The target was a pentapeptide repeat-containing protein from cyanobacteria: MKTQDLKHHYNQEDHNCKQINLSQVDLVWSNLSEVNLSKANLQQAQLSSAILKKANLQQANLQGANLRAADLRETNLSGANLRGADLGQADLINTNLSGADLTGANFSEAVFSQVNLRNAQLKQANLQGINLKQADLSGADLTDANLTGTNLEQANLVGAKLP

The starting design was a 78-residue minibinder: MSRRVEVIAAIAYRLLMDESLSLEEQVEKLVRELREEGVSERNIDIAVDMIEHQRKNGNDDISLEDIYRQLKRAMRRR

Backbone model:
Amino acid sequence: MKTQDLKHHYNQEDHNCKQINLSQVDLVWSNLSEVNLSKANLQQAQLSSAILKKANLQQANLQGANLRAADLRETNLSGANLRGADLGQADLINTNLSGADLTGANFSEAVFSQVNLRNAQLKQANLQGINLKQADLSGADLTDANLTGTNLEQANLVGAKLP
Amino acid sequence: MSRRVEVIAAIAYRLLMDESLSLEEQVEKLVRELREEGVSERNIDIAVDMIEHQRKNGNDDISLEDIYRQLKRAMRRR
Repeated sequence: MKTQDLKHHYNQEDHNCKQINLSQVDLVWSNLSEVNLSKANLQQAQLSSAILKKANLQQANLQGANLRAADLRETNLSGANLRGADLGQADLINTNLSGADLTGANFSEAVFSQVNLRNAQLKQANLQGINLKQADLSGADLTDANLTGTNLEQANLVGAKLP
Repeated sequence: MSRRVEVIAAIAYRLLMDESLSLEEQVEKLVRELREEGVSERNIDIAVDMIEHQRKNGNDDISLEDIYRQLKRAMRRR
């Protein structure tokens, strides 16, 4: 699917667009900045190196999606299903992941700053060696997460479940 | 030591925007020019993958800055 056709289709806010199945879609290296894909089915989508800056992915199904090296700055992923997603090397500056299901997600070498992870499900997530300084992890579930070498300085951990 | 990502992006963008080139020609020229610049084979492979997908997906509004930032993230060292 041509990237420009996707943007045209979804940015017109047609309610029927939310019913389109984009599972396993190939959008590697695509420019999807500011696109509205809220509630979209993107299960196992190939989004590596995609630009998703300021996109709306609220409540999207991204289970098992490949988001390696994606630009997710200022992206709304609140409530999204990211179980088993690969976010390695992604840029997550000012990203809203509140309430997201990140069970088993991989964040190796991801760049975080000012990330919102309030009430996120991070069970078994790989957070090894990442910098979560000043992140909002209040209420998050980090059970069995790999926090080896993770920087949590000044992070908000009120109510969080720690490994 | 990695080459300057700006140089890689500039070469890739120029070749991608040249409408007279087939994909095969774009890739051949990209590989040759990046080797002349001393770019690692890893980073050449990343740039080739980007060219191939940009052609496949037809993202006509991609800018040089977009390509630079995409490559910078993908080429980030561990």

The site lay mostly on the target's loops. Binder helices 3 and 4 met around target W29, with I46, M50, L71 and A74 against the tryptophan. Helix 3 also reached the target's N-terminus and D26 to S30, while helix 4 crossed target S49, I51, A69 and D71. All structures and binding effects described here came from computation, not from measurement.

## Design 1: around the tryptophan

I to H at position 46, M to F at 50, Q to N at 54 and D to N at 66 gave a far poorer predicted binder. The first three had touched target W29, and D66 had rested on target I51. No reliable pose emerged, so the loss could not be traced to one replacement.

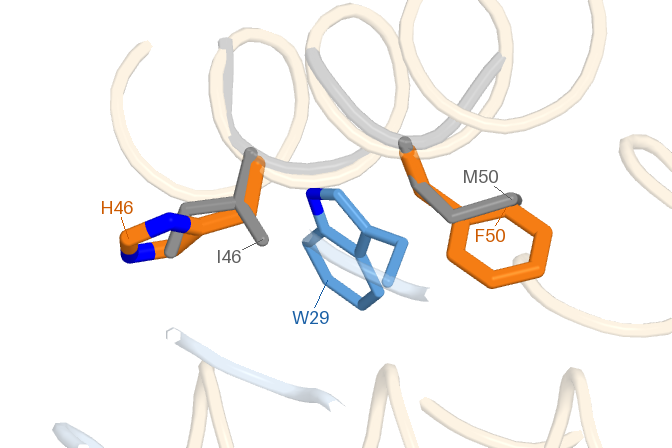
I to H at 46 and M to F at 50 beside target W29, overlaid on the earlier pose, with old side chains gray, new ones orange and target residues blue. These views use one predicted model apiece and draw its polar contacts as dashes; the text goes by what most predictions agree on, which may be fewer bonds.

## Design 2: helix 3 and the next loop

D to E at position 49, I to L at 51, Q to H at 54 and N to D at 59 were predicted to diminish binding. D59 gained a hydrogen bond to target T3, but positions 49 and 54 lost theirs to W29, and binder N57 lost one to V28. Position 51 stayed clear of the target.

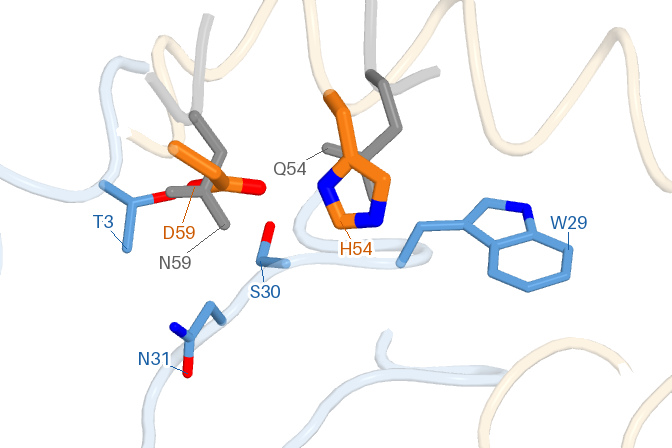
N to D at 59 and Q to H at 54, with target T3, W29, S30 and N31.

## Design 3: positions 54 to 60

With Q to H at position 54, N to H at 57, N to D at 59 and D to V at 60, the modelled interface improved. This became the running best.

H54 kept the hydrogen bond to target W29's backbone. H57 bonded to the backbones of M1, T3 and V28, and lay against T3, L27 and S30. Where N59 had only grazed the target, D59 bonded to T3 and N31, and V60's backbone also reached N31. The richer network probably helped, though no replacement was isolated, and two had also appeared in design 2.

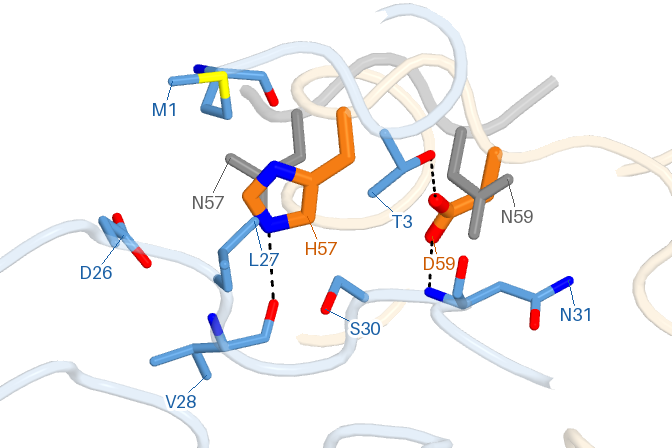
N to H at 57 and N to D at 59, with target M1, T3, V28, S30 and N31.

## Design 4: position 50

M to F at position 50 was computed to be strongly unfavorable. Both side chains leaned on target W29, but binder D59 lost contact with S30 and V60 lost its bond to N31. A rigid ring may have fitted less well than flexible methionine, shifting the nearby loop.

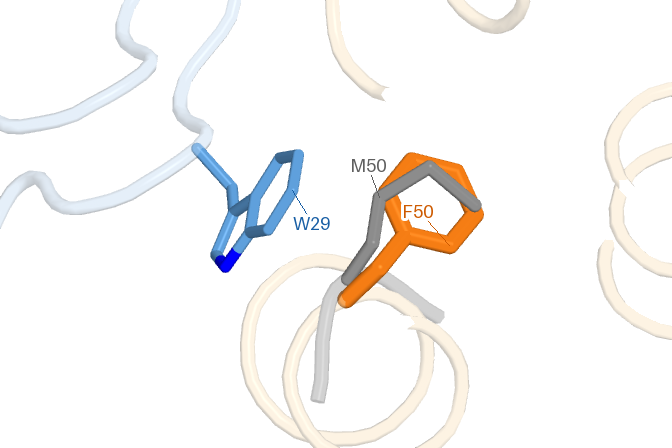
M to F at 50 beside target W29.

## Design 5: from helix 3 to the tail

H to L at position 53, V to F at 60, R to P at 69 and R to G at 77 sharply diminished predicted binding. Contacts were uncertain, as the binder found no dependable placement. Proline, which lacks a backbone NH, may have disrupted helix 4, but it was not tested alone.

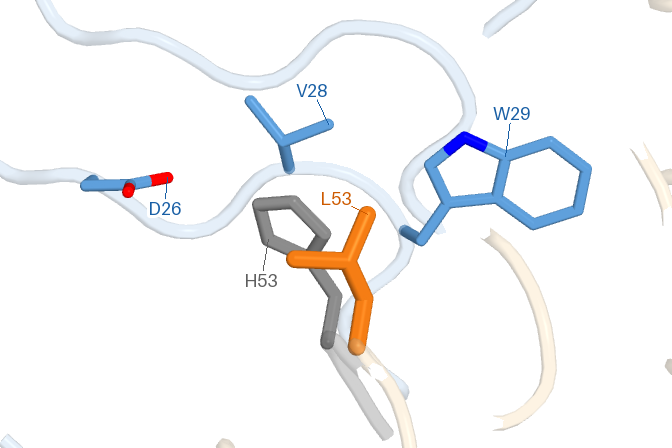
H to L at 53, with target D26, V28 and W29.

## Design 6: across both helices

D to E at position 49, G to M at 58, D to I at 66 and Q to Y at 70 made a much poorer predicted binder. Its pose was unresolved. Isoleucine could not reproduce D66's salt bridge with target K53, and Q70 had bonded to the backbones of W29 and S49.

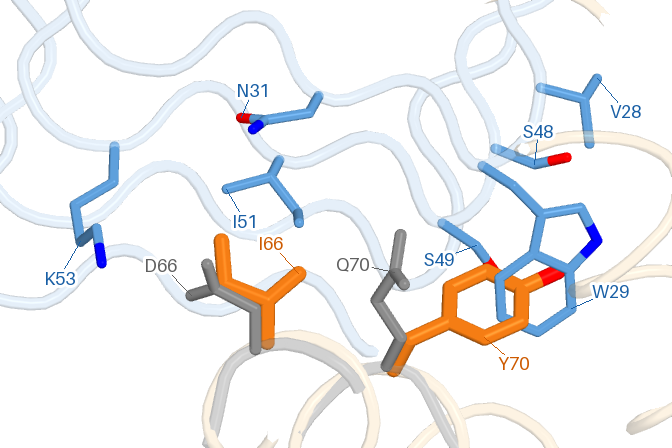
Q to Y at 70 and D to I at 66, overlaid on the earlier pose, with target W29, S49, I51 and K53.

## Design 7: position 73

The modelled interface deteriorated with R to Q at position 73. The binder's arginine had bonded to target A69's backbone and formed salt bridges with D71 and D91. Glutamine offered only a hydrogen bond to Q89's backbone. Although binder R69 picked up D71, this acidic patch seemed to prefer a long, positive side chain at 73.

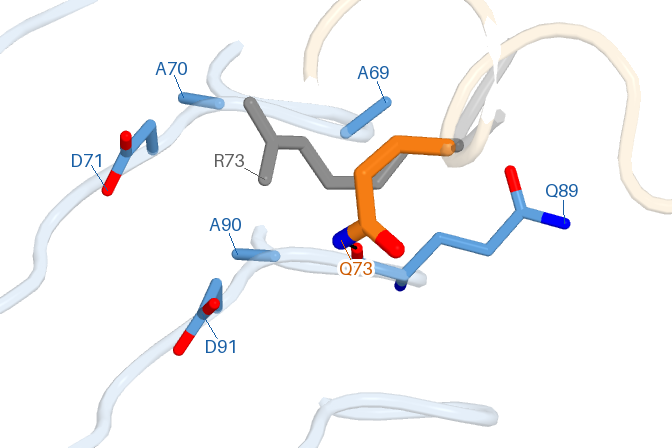
R to Q at 73, with target A69, D71, Q89 and D91.

## Design 8: position 49

D to L at position 49 left predicted binding essentially unchanged and was not kept. Aspartate had hydrogen-bonded to target W29, whereas leucine made no lasting contact, suggesting that the bond contributed little.

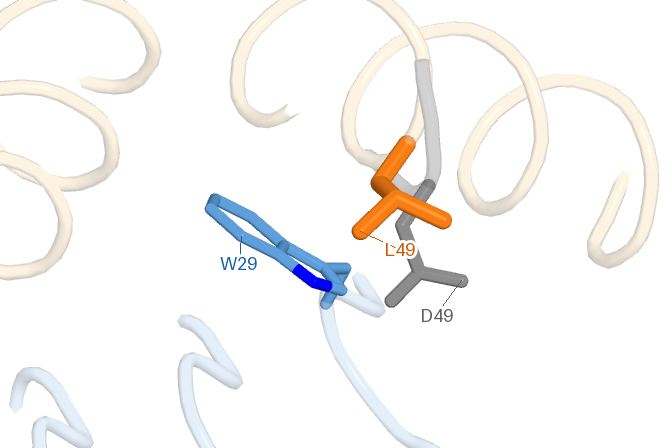
D to L at 49 beside target W29.

## Design 9: charges on helix 4

R to N at position 69, Q to E at 70, R to E at 73 and R to V at 76 were computed to be highly unfavorable. No trustworthy pose remained. Removing three arginines and adding two acids plausibly set up repulsion from target D71 and D91.

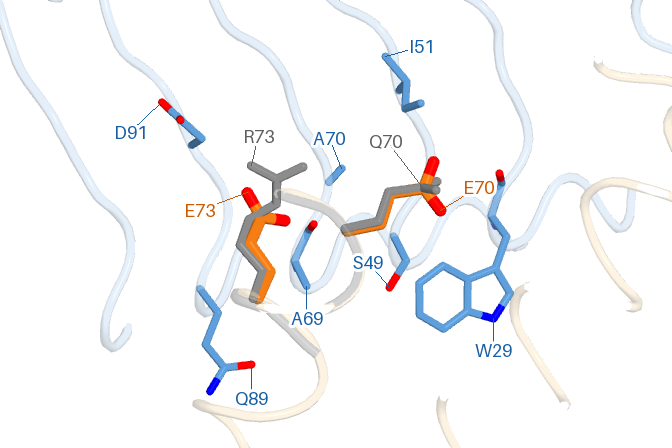
R to E at 73 and Q to E at 70, overlaid on the earlier pose, with target W29, S49, A69 and D91.

## Design 10: the loop and helix 4

With D to S at position 59, R to K at 69, A to G at 74 and R to K at 77, the modelled interface deteriorated badly. S59 lost aspartate's hold on target T3, S30 and N31, and G74 lacked the methyl group that had touched W29. K69 still sat near the like-charged target R73, while K77 made no stable contact. Either lost contact could have mattered.

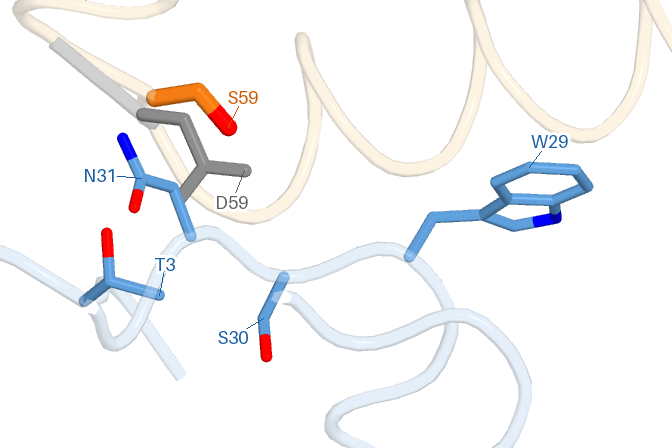
D to S at 59, with target T3, W29, S30 and N31.

## Design 11: position 70

Q to Y at position 70, on its own, was predicted to diminish binding greatly. Glutamine had nestled against target W29 and I51 while bonding to two backbone groups. Tyrosine gave no convincing pose, perhaps because its ring was too bulky for that space. This replacement alone could have accounted for design 6.

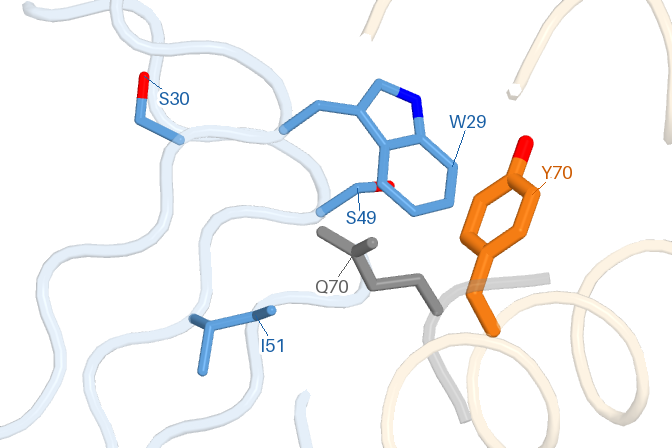
Q to Y at 70, with target W29, S49 and I51.

## Design 12: side-chain sizes

I to V at position 46, D to G at 66, L to Y at 71 and R to L at 77 yielded a far poorer predicted binder. Two neighbors of target W29 changed size and the acid facing K53 disappeared, but without a settled pose the cause stayed unclear.

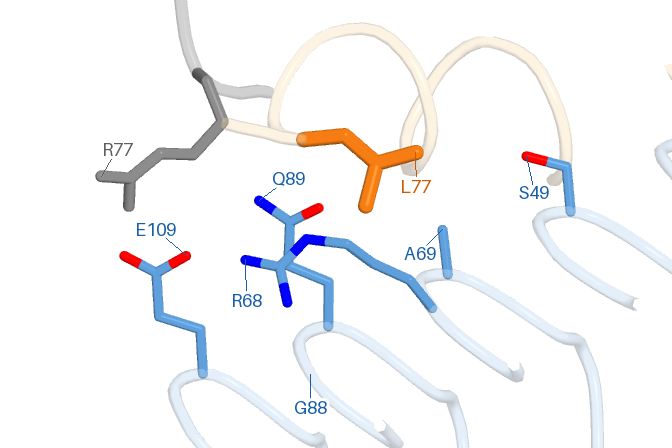
R to L at 77, overlaid on the earlier pose, with target Q89 and E109.

## Design 13: position 54

H to L at position 54 was computed to be very unfavorable. Leucine's side chain could not hydrogen-bond to target W29's backbone and only brushed the residue. Binder V60, Q70 and R73 lost hydrogen bonds too, suggesting that a polar contact here helped seat both helices.

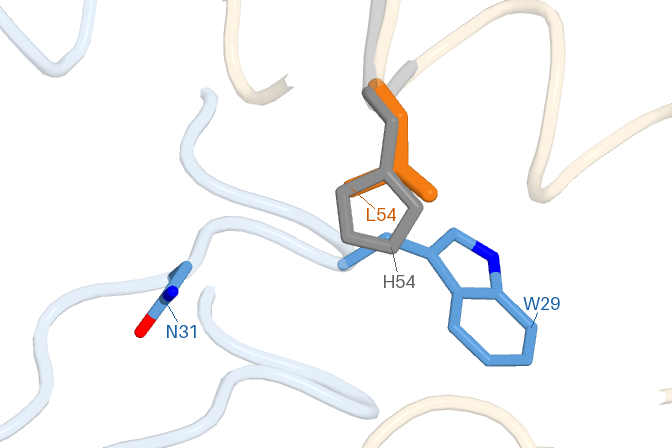
H to L at 54, with target W29 and N31.

## Design 14: charge changes

H to K at position 54, K to E at 56, D to S at 61 and R to E at 77 produced a poorer predicted binder. K54 preserved the bond to target W29, S61's backbone gained one to N31, and E77 stayed off the target. E56, however, turned a salt bridge with D26 into a pairing of like charges, a plausible source of the loss.

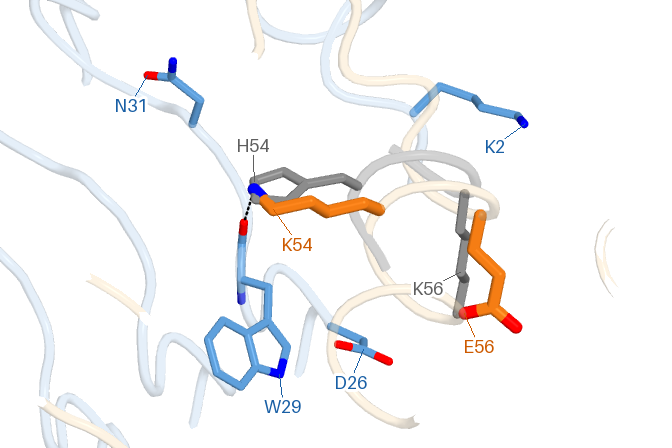
K to E at 56 and H to K at 54, with target K2, D26, W29 and N31.

## Design 15: helix 2 and the loop region

R to E at position 32, H to N at 57, D to N at 59 and V to T at 60 were predicted to diminish binding. Position 32 lay away from the target. N57 bonded only to target S30, and N59 hardly reached its partners. T60's new bond to Q4 apparently did not compensate, consistent with H57 and D59 contributing to design 3's gain.

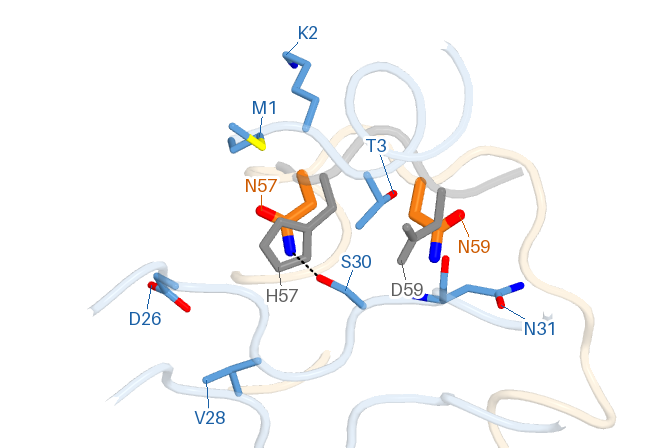
H to N at 57 and D to N at 59, with target M1, T3, V28, S30 and N31.

## Design 16: position 53

H to G at position 53 was predicted to boost binding, and this design became the running best. Histidine had pressed on target V28 and W29, which glycine scarcely touched, and binder D49 lost its hydrogen bond to W29. Relief of crowding was possible, but the contacts did not explain the gain.

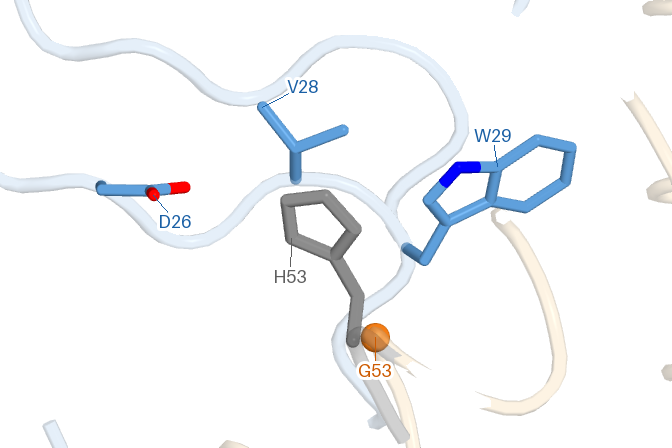
H to G at 53, with target D26, V28 and W29.

## Design 17: position 12

A to G at position 12 made no appreciable difference to predicted binding and was not kept. Neither residue, over in helix 1, made steady contact with the target.

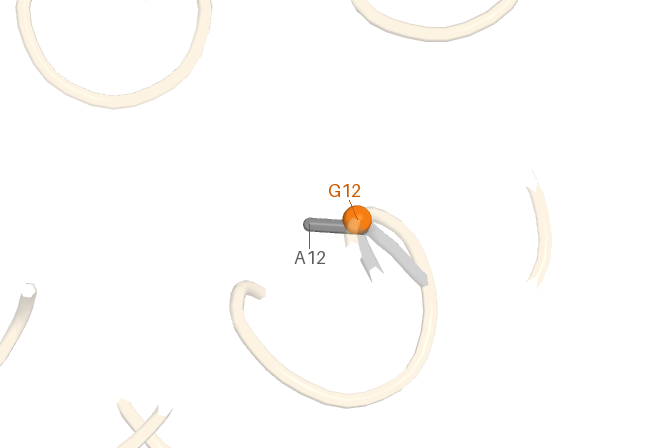
A to G at 12, with no target residue near enough to draw.

## What the target wants

The best overall was design 16, a far better predicted binder than the start, with a confidently modelled interface. It carried G53, H54, H57, D59 and V60: MSRRVEVIAAIAYRLLMDESLSLEEQVEKLVRELREEGVSERNIDIAVDMIEGHRKHGDVDISLEDIYRQLKRAMRRR

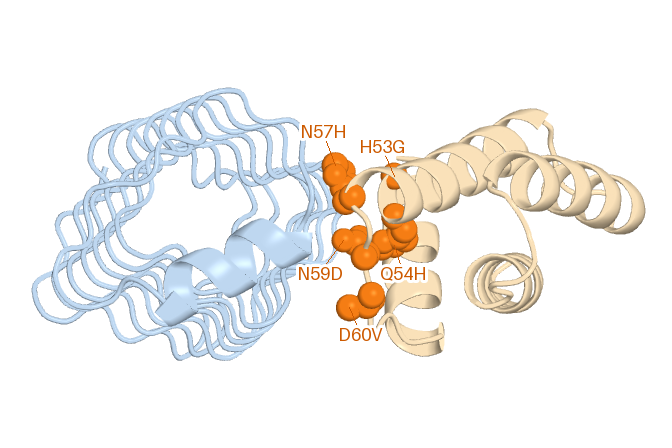
The final complex, with the target pale blue, the binder pale orange and side chains that differ from the start as orange spheres.

The predictions favored surrounding target W29 with modest nonpolar side chains at binder positions 46, 50 and 74, while H54 and Q70 hydrogen-bonded to its backbone. Glycine was preferred to histidine at 53, and position 49 tolerated leucine. H57, D59 and V60, supported as a group, secured the target's N-terminus and the loop through N31.

The favored charges were binder K56 opposite target D26, D66 near K53, and R73 beside D71, although the last pair formed no salt bridge in the final model. Single replacements argued against phenylalanine at 50, leucine at 54, tyrosine at 70 and glutamine at 73. Combined replacements suggested, less firmly, avoiding acids at 56 and 73 and proline within helix 4.